The target is the SMC hinge domain of chromosome partition protein Smc from Myxococcus xanthus.

Target sequence: QGIFGLVADVINVTPRYERAVEAALGERLQHVIVESRDKGVELVDYLKGHAEGRGSFLPVPALDTLPAPLEPDFSQPGVLAHALREVTCEEALTPLVQLLLGDVVIVQDVATARAWT

Starting binder: MSERERLKLAERYYYERLKGLSKDEVYDELERILDDVDMVVVRPNGQFPGEPESENRLTLKLFMKKNDLSIEVIIDDGEVRVRVRRLR

The two are predicted to dock like this:
Amino acid sequence: QGIFGLVADVINVTPRYERAVEAALGERLQHVIVESRDKGVELVDYLKGHAEGRGSFLPVPALDTLPAPLEPDFSQPGVLAHALREVTCEEALTPLVQLLLGDVVIVQDVATARAWT
Amino acid sequence: MSERERLKLAERYYYERLKGLSKDEVYDELERILDDVDMVVVRPNGQFPGEPESENRLTLKLFMKKNDLSIEVIIDDGEVRVRVRRLR
């Protein structure tokens, strides 16, 4: 109740970009998604009480608190994808995915990356 | 030589080529020595999760076409770090 699972288990990524999205998410792939911060605290307290270890949790943010996603200029040569658009998940998780990947751009080479950094 | 050892040699190779370079020089060197890049992951206005905040930070996550290798180059206040991993 109030737990969606690991990030790695609940998102689906366009096969071409799986490696890129996983690299962008990094350690968060193994974090447990919870519906709210309060549920995350409750779970941490439960784990401490049972001496079962330490988990890392990602609460789903409120949609109205999110910054606007970056809008890549796909007319620029070498821009391959906006990571947010290459990931699907259940609707309840959309705010979290937007938070984590909304400003991640995938490009074809170093020269293009230079233009974006 | 084991794969782990080969990956560490690759990390050393890139580190030695890139250490002490400015951001612009890193881009120039990578463009010169890498001809097999499949894609690069960038976060233009932010930091990748788990990374410390820094005004002079550059993080490049590069994926190679032929060898299923990824190269991560981090420049933070003039210090270069390199990680090379085999992808699955």
């Amino acid at each position: 109740q109030g737990i969606f699972g690991l990030v790695a288990d609940v998102i689906n990524v366009t096969p071409r970009y799986e490696r890129a999205v996983e690299a962008a998410l990094g350690e968060r792939l193994q974090h447990v998604i919870v519906e709210s911060r309060d549920k995350g605290v409750e779970l941490v307290d439960y784990l401490k009480g049972h001496a079962e270890g330490r988990g890392s949790f990602l609460p789903v943010p409120a949609l109205d608190t999110l910054p606007a996603p970056l809008e890549p200029d796909f007319s620029q040569p070498g821009v391959l994808a906006h990571a947010l658009r290459e990931v699907t998940c259940e609707e309840a998780l959309t705010p979290l995915v937007q938070l984590l990947l909304g400003d991640v751009v995938i490009v074809q080479d170093v020269a293009t990356a230079r233009a974006w950094t | 030589m084991s794969e782990r050892e080969r990956l560490k040699l690759a990390e050393r190779y890139y580190y030695e080529r890139l250490k002490g370079l400015s951001k612009d020089e890193v881009y120039d060197e990578l463009e010169r020595i890498l001809d097999d890049v499949d894609m690069v992951v960038v976060r233009p206005n932010g930091q990748f999760p788990g990374e410390p905040e820094s005004e002079n930070r550059l993080t490049l996550k590069l994926f190679m076409k032929k060898n299923d290798l990824s190269i991560e180059v981090i420049i933070d206040d003039g210090e270069v770090r390199v990680r090379v991993r085999r992808l699955r």

All structures and binding effects described here are computed predictions, and none has been measured.

## Candidate 1

Problem: Binder E31, on helix 2, rests against target V110 and A111 and forms a salt bridge with R114, while binder R88 grazes target R19. How does the starting design fare with E31F and R88Y?

Solution: It ranks far worse. F31 touches only target A111, and Y88 has no lasting contact. An aromatic ring may suit this spot beside a positive charge poorly, though neither mutation is tested alone.

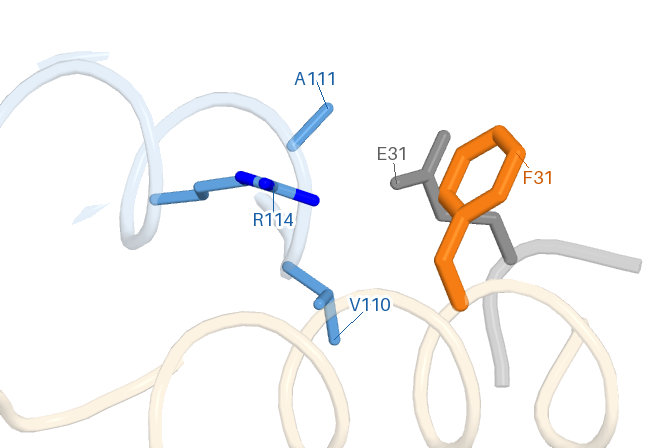
E31F beside target V110, A111 and R114, with the old side chain gray, the new one orange and target residues blue. Throughout, dashed lines are the polar contacts of just the one model drawn; only those that persist from model to model count as bonds in the text.

## Candidate 2

Problem: Binder D38 pairs with target R16, K61 touches target A23, and D68 brushes target R19. What follows from D38E, K61P and D68N?

Solution: The candidate ranks slightly better and becomes the current lead. E38 forms a salt bridge with target R19, N68 hydrogen-bonds to the same arginine, and P61 meets target A113 and T117. The added polar contacts may contribute.

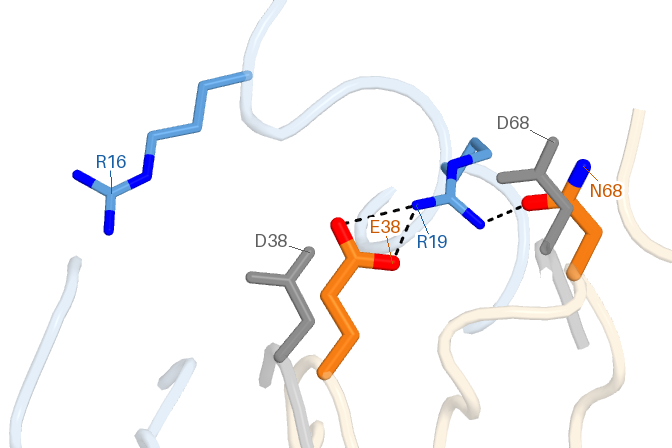
D38E and D68N with target R16 and R19.

## Candidate 3

Problem: On strand 1, binder V42 pairs backbones with target V105 and touches V107 and A113. Binder P49 and R88 lack stable contacts. What do V42W, P49W and R88K do?

Solution: The result is far inferior by the score. Yet W42 reaches target W116 and T117, W49 meets target L25, R28 and L100, and K88 pairs with target E18. These added contacts do not explain the drop, although two tryptophans may be hard to accommodate.

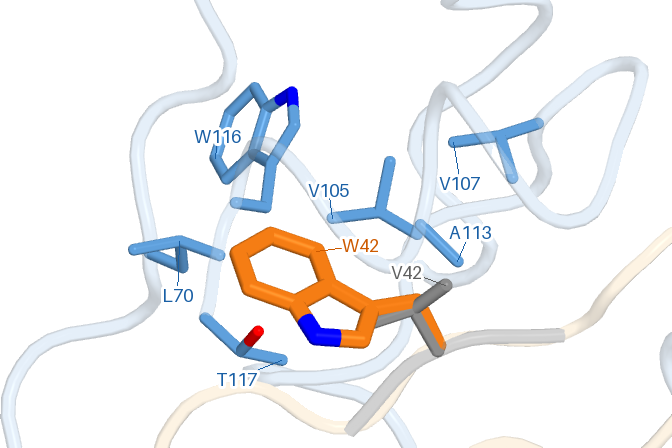
V42W among target V105, V107, A113, W116 and T117.

## Candidate 4

Problem: Binder Y27, on helix 2, lies against target V110 and R114 and hydrogen-bonds to T117. Binder V41 touches target A20 and A24, and K65 skims target R19. Where do Y27L, V41I and K65D place the design?

Solution: It ranks worse than the current lead. L27 makes only a backbone hydrogen bond to target R114, I41 keeps valine's partners, and D65 has none. Lost helix packing may matter, as may the broken salt bridge from binder E38 to target R19.

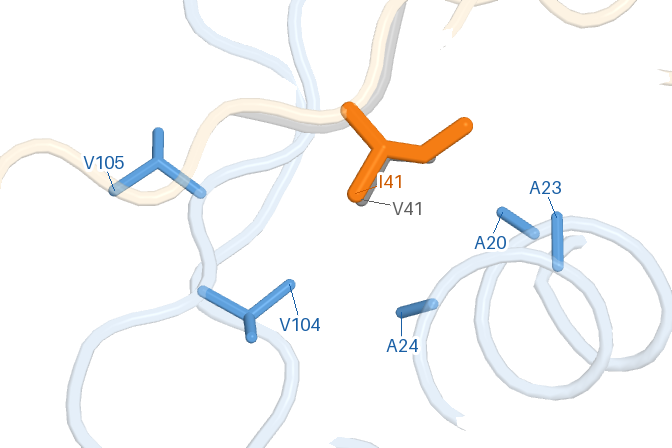
V41I near target A20, A24 and V104.

## Candidate 5

Problem: Binder Y27 contacts target V110, R114 and T117, while P61, on strand 2, touches target A113 and T117. How do Y27F and P61W compare?

Solution: Superior by the score, this candidate becomes the current lead. F27 gives up the hydrogen bond but lies against target V110, A113, R114 and T117, and W61 covers target A23 and A24. Either ring could help by burying nonpolar surface.

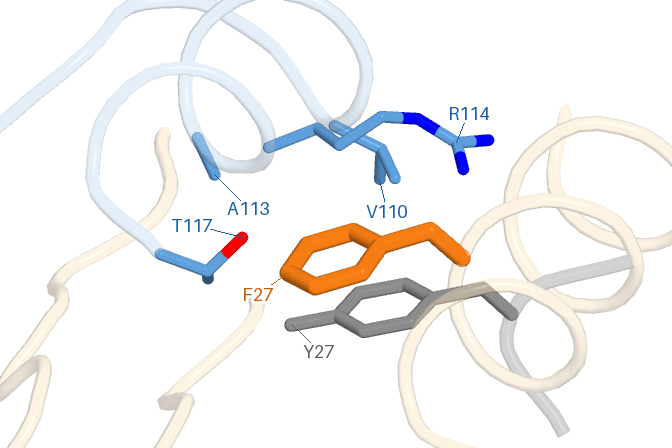
Y27F with target V110, A113, R114 and T117.

## Candidate 6

Problem: Binder F27 lies along the target helix from V110 to T117, V37 grazes target Q108 and V110, and M39 nestles against target Y17, A20 and I106. What happens with F27W, V37Y and M39A?

Solution: The design ranks far worse. W27 retains most contacts and Y37 engages target D109 and V110, but A39 hardly reaches the target. Stripping methionine from a hydrophobic patch is a plausible cause, though the two larger rings may share responsibility.

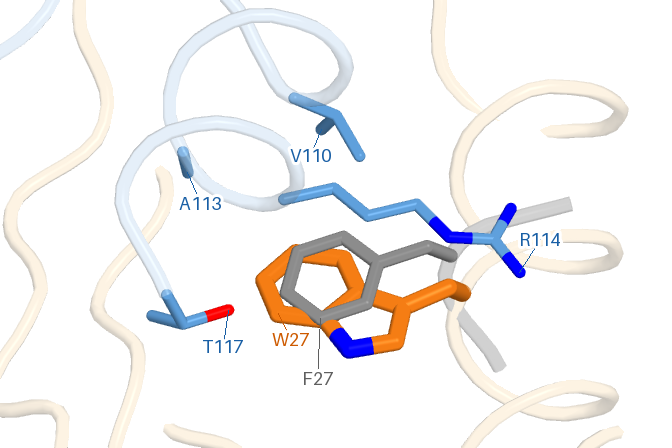
F27W beside target V110, A113, R114 and T117.

## Candidate 7

Problem: Binder R43 forms a salt bridge with target D103, touches V104 and hydrogen-bonds to the backbones of A24 and L100. Binder D24 pairs with target R114, and L58 touches target T117. What is the effect of D24H, R43V and L58T?

Solution: This set is inferior by the score. H24 hydrogen-bonds to target R114 and T58 keeps its partner, but V43 retains only target V104. Losing the positive charge opposite target D103 is a likely cost.

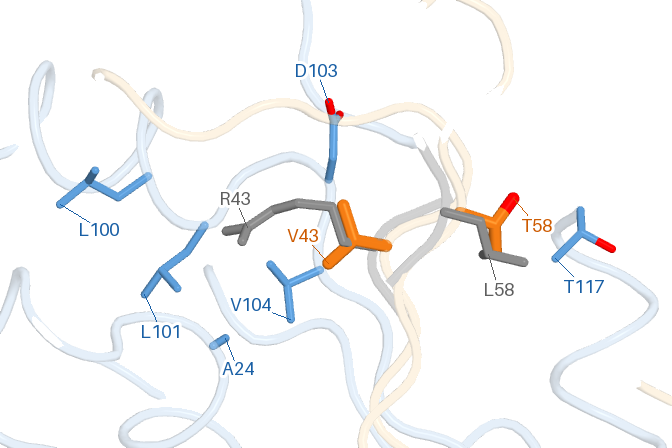
R43V and L58T with target A24, L100, D103, V104 and T117.

## Candidate 8

Problem: Binder R43 engages target A24, L100, D103 and V104, and N68 hydrogen-bonds to target R19. How do R43K and N68G fare?

Solution: The ranking is essentially unchanged, and the current lead stays. K43 keeps the salt bridge to target D103 without the bonds to the target backbone, while G68 loses contact. This suggests that charge matters more at position 43 than arginine's extra hydrogen bonds.

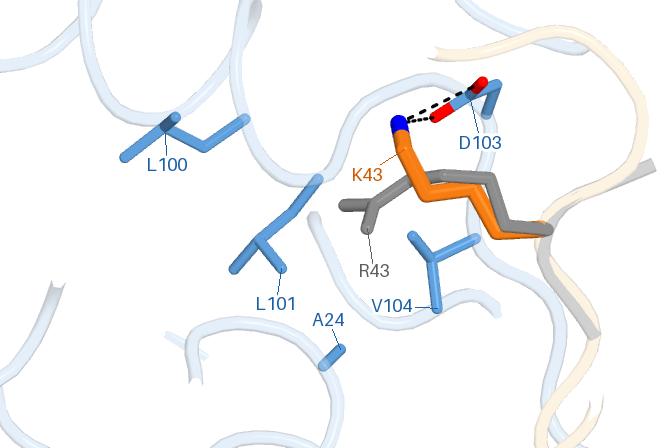
R43K near target A24, L100, D103 and V104.

## Candidate 9

Problem: Binder R43 pairs with target D103, F63 covers target R19, A20 and A23, and binder K65 has no steady partner. What comes of R43K, F63V and K65R?

Solution: The candidate ranks slightly better and takes over as the current lead. K43 preserves the salt bridge, V63 touches only target R19, and R65 remains free. Binder M64 gains a backbone hydrogen bond to target R19, so a smaller neighbour may let strand 2 settle differently.

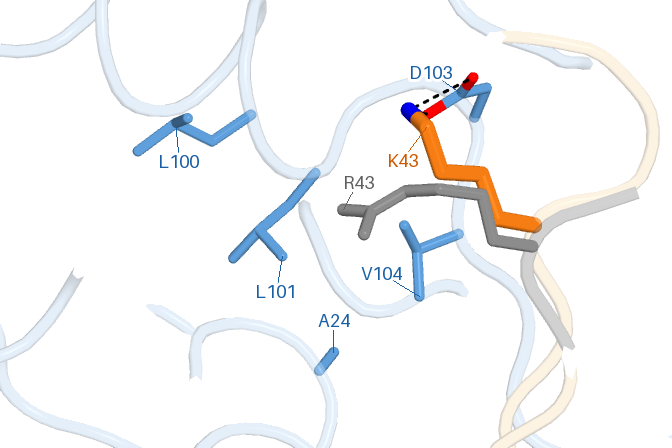
R43K with target L100, L101, D103 and V104.

## Candidate 10

Problem: Binder F27 now touches target A113 and R114, L62 brushes target V110, and M64 has its backbone bond to target R19. Where do F27T, L62Y and M64Y rank?

Solution: They come out about level, and the current lead holds. T27 hydrogen-bonds to target R114, Y62 leans on target V110, and Y64 loses contact. Gains may offset losses, and a ring at position 27 appears dispensable in this combination.

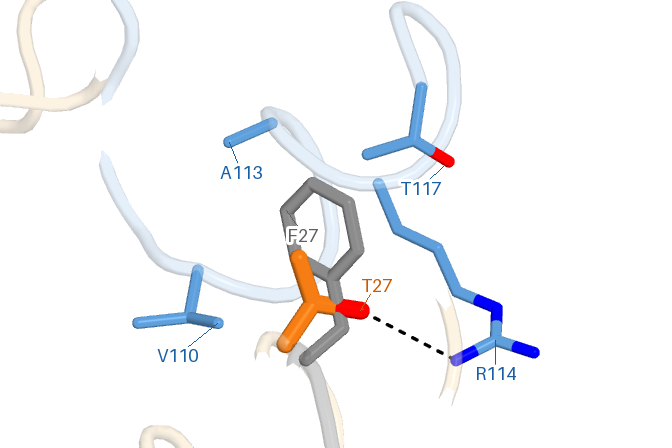
F27T beside target V110, A113, R114 and T117.

## Candidate 11

Problem: Binder V40 pairs backbones with target V107 and fits against V107, D109, V110 and A113. Binder D24 forms a salt bridge with target R114, and L58 skims target T117. What do D24K, V40L and L58N change?

Solution: The ranking hardly moves, so none is kept. L40 preserves the backbone pairing with less packing, N58 touches target T117, and K24 holds target R114 only through a backbone bond. The acid at position 24 seems not to be essential.

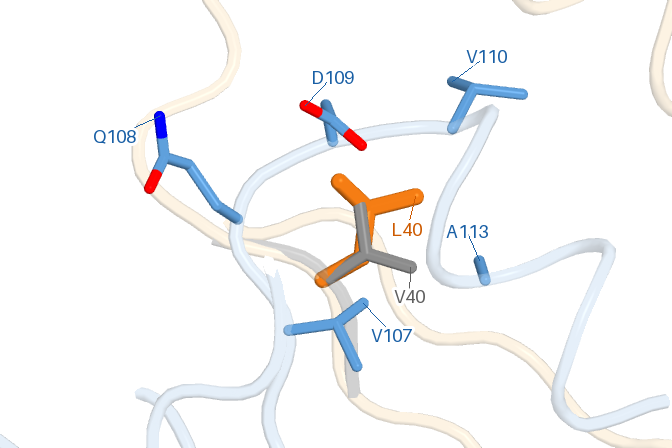
V40L among target V107, D109, V110 and A113.

## Candidate 12

Problem: Binder L30 touches target V110, V40 sits against target V107, D109, V110 and A113, and R85 grazes target A23 and G26. How does the design respond to L30Y, V40M and R85H?

Solution: It ranks worse. Y30 scarcely reaches target V110, M40 keeps its backbone bond but loses packing against target V107, and H85 has no stable partner. The larger side chains at 30 and 40 may fit poorly around target V110.

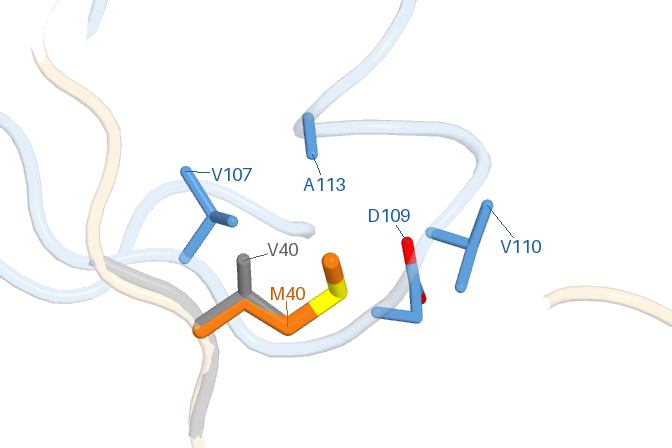
V40M with target V107, D109, V110 and A113.

## Candidate 13

Problem: Binder L62 lightly touches target V110, and N68 hydrogen-bonds to target R19. What results from L62F and N68G?

Solution: The candidate roughly ties with the current lead, which stays. F62 settles against target V110 as binder L30 loses that contact, perhaps an even trade. G68 again gives up a hydrogen bond with no evident penalty.

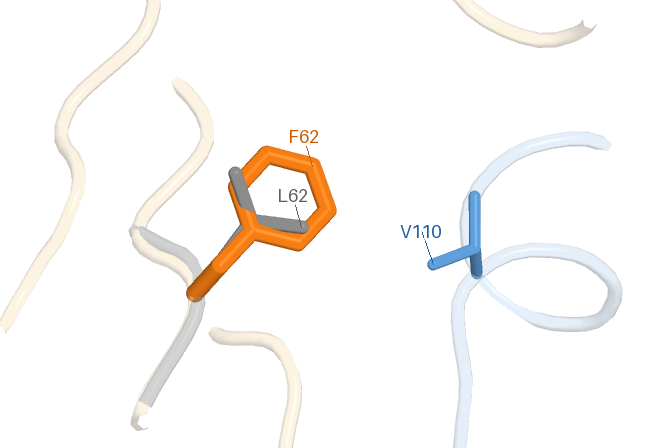
L62F beside target V110.

## Candidate 14

Problem: Binder E31 contacts target V110, A111 and R114, V41 touches target A20 and I106, and M64 has a backbone bond to target R19. How do E31F, V41F and M64Q perform?

Solution: They are slightly inferior by the score. F31 loses the salt bridge and Q64 loses contact, while F41 adds target Y17, V21 and V104. That hydrophobic packing may cushion a cost from E31F, but the effects cannot be separated.

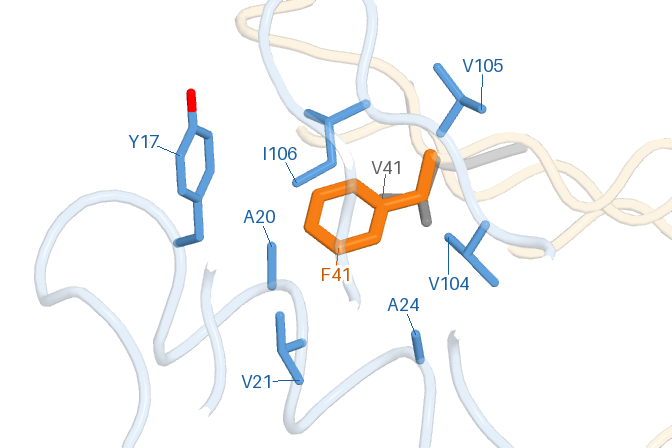
V41F among target Y17, A20, V21, V104 and I106.

## Candidate 15

Problem: Binder E38 pairs with target R19, V42 contacts target V105, A113 and W116, and R85 brushes target A23 and G26. What about E38D, V42I and R85I?

Solution: There is no appreciable change, and the current lead remains. D38 pairs with target R16 and R19, I42 adds target V107 and T117, and I85 is free. Binder D24 and E31 lose their salt bridges to target R114, possibly cancelling those gains.

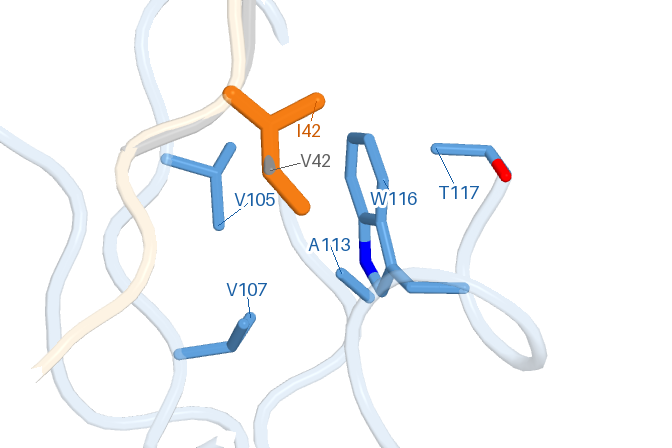
V42I with target V105, V107, A113, W116 and T117.

## What the predictions favor

Candidate 9 is the best overall and ranks far better than the start. It carries Y27F, D38E, R43K, K61W, F63V, K65R and D68N, and its interface is predicted with confidence.

Final binder: MSERERLKLAERYYYERLKGLSKDEVFDELERILDDVEMVVVKPNGQFPGEPESENRLTLWLVMRKNNLSIEVIIDDGEVRVRVRRLR

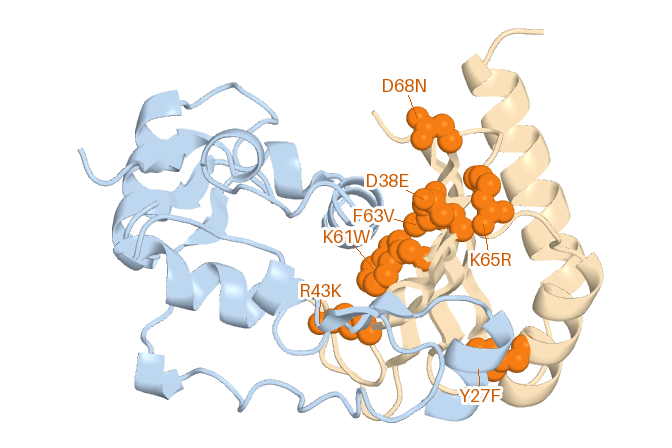
The final complex, with the target pale blue, the binder pale orange and side chains that differ from the start as orange spheres.

The predictions favor a binder strand whose positions 40 and 42 pair backbones with target V107 and V105. Both suit modest aliphatic side chains such as valine, with leucine tolerated at 40 and isoleucine at 42. Around them, the preferred pattern is an acid at 38 facing target R16 or R19, a long hydrophobic residue at 39 against target Y17 and I106, and a positive charge at 43 opposite target D103.

Beside this strand, the best model places binder F27, L30 and E31 along target V110 to R114, and W61 over target A23 and A24, with a compact valine at binder position 63.

Because mutations come in groups, the cautions are inferences: avoid alanine at 39, an uncharged residue at 43, phenylalanine at 31, and added bulk at 30 and 40 together or at 42 and 49 together. More contacts alone do not ensure stronger predicted binding.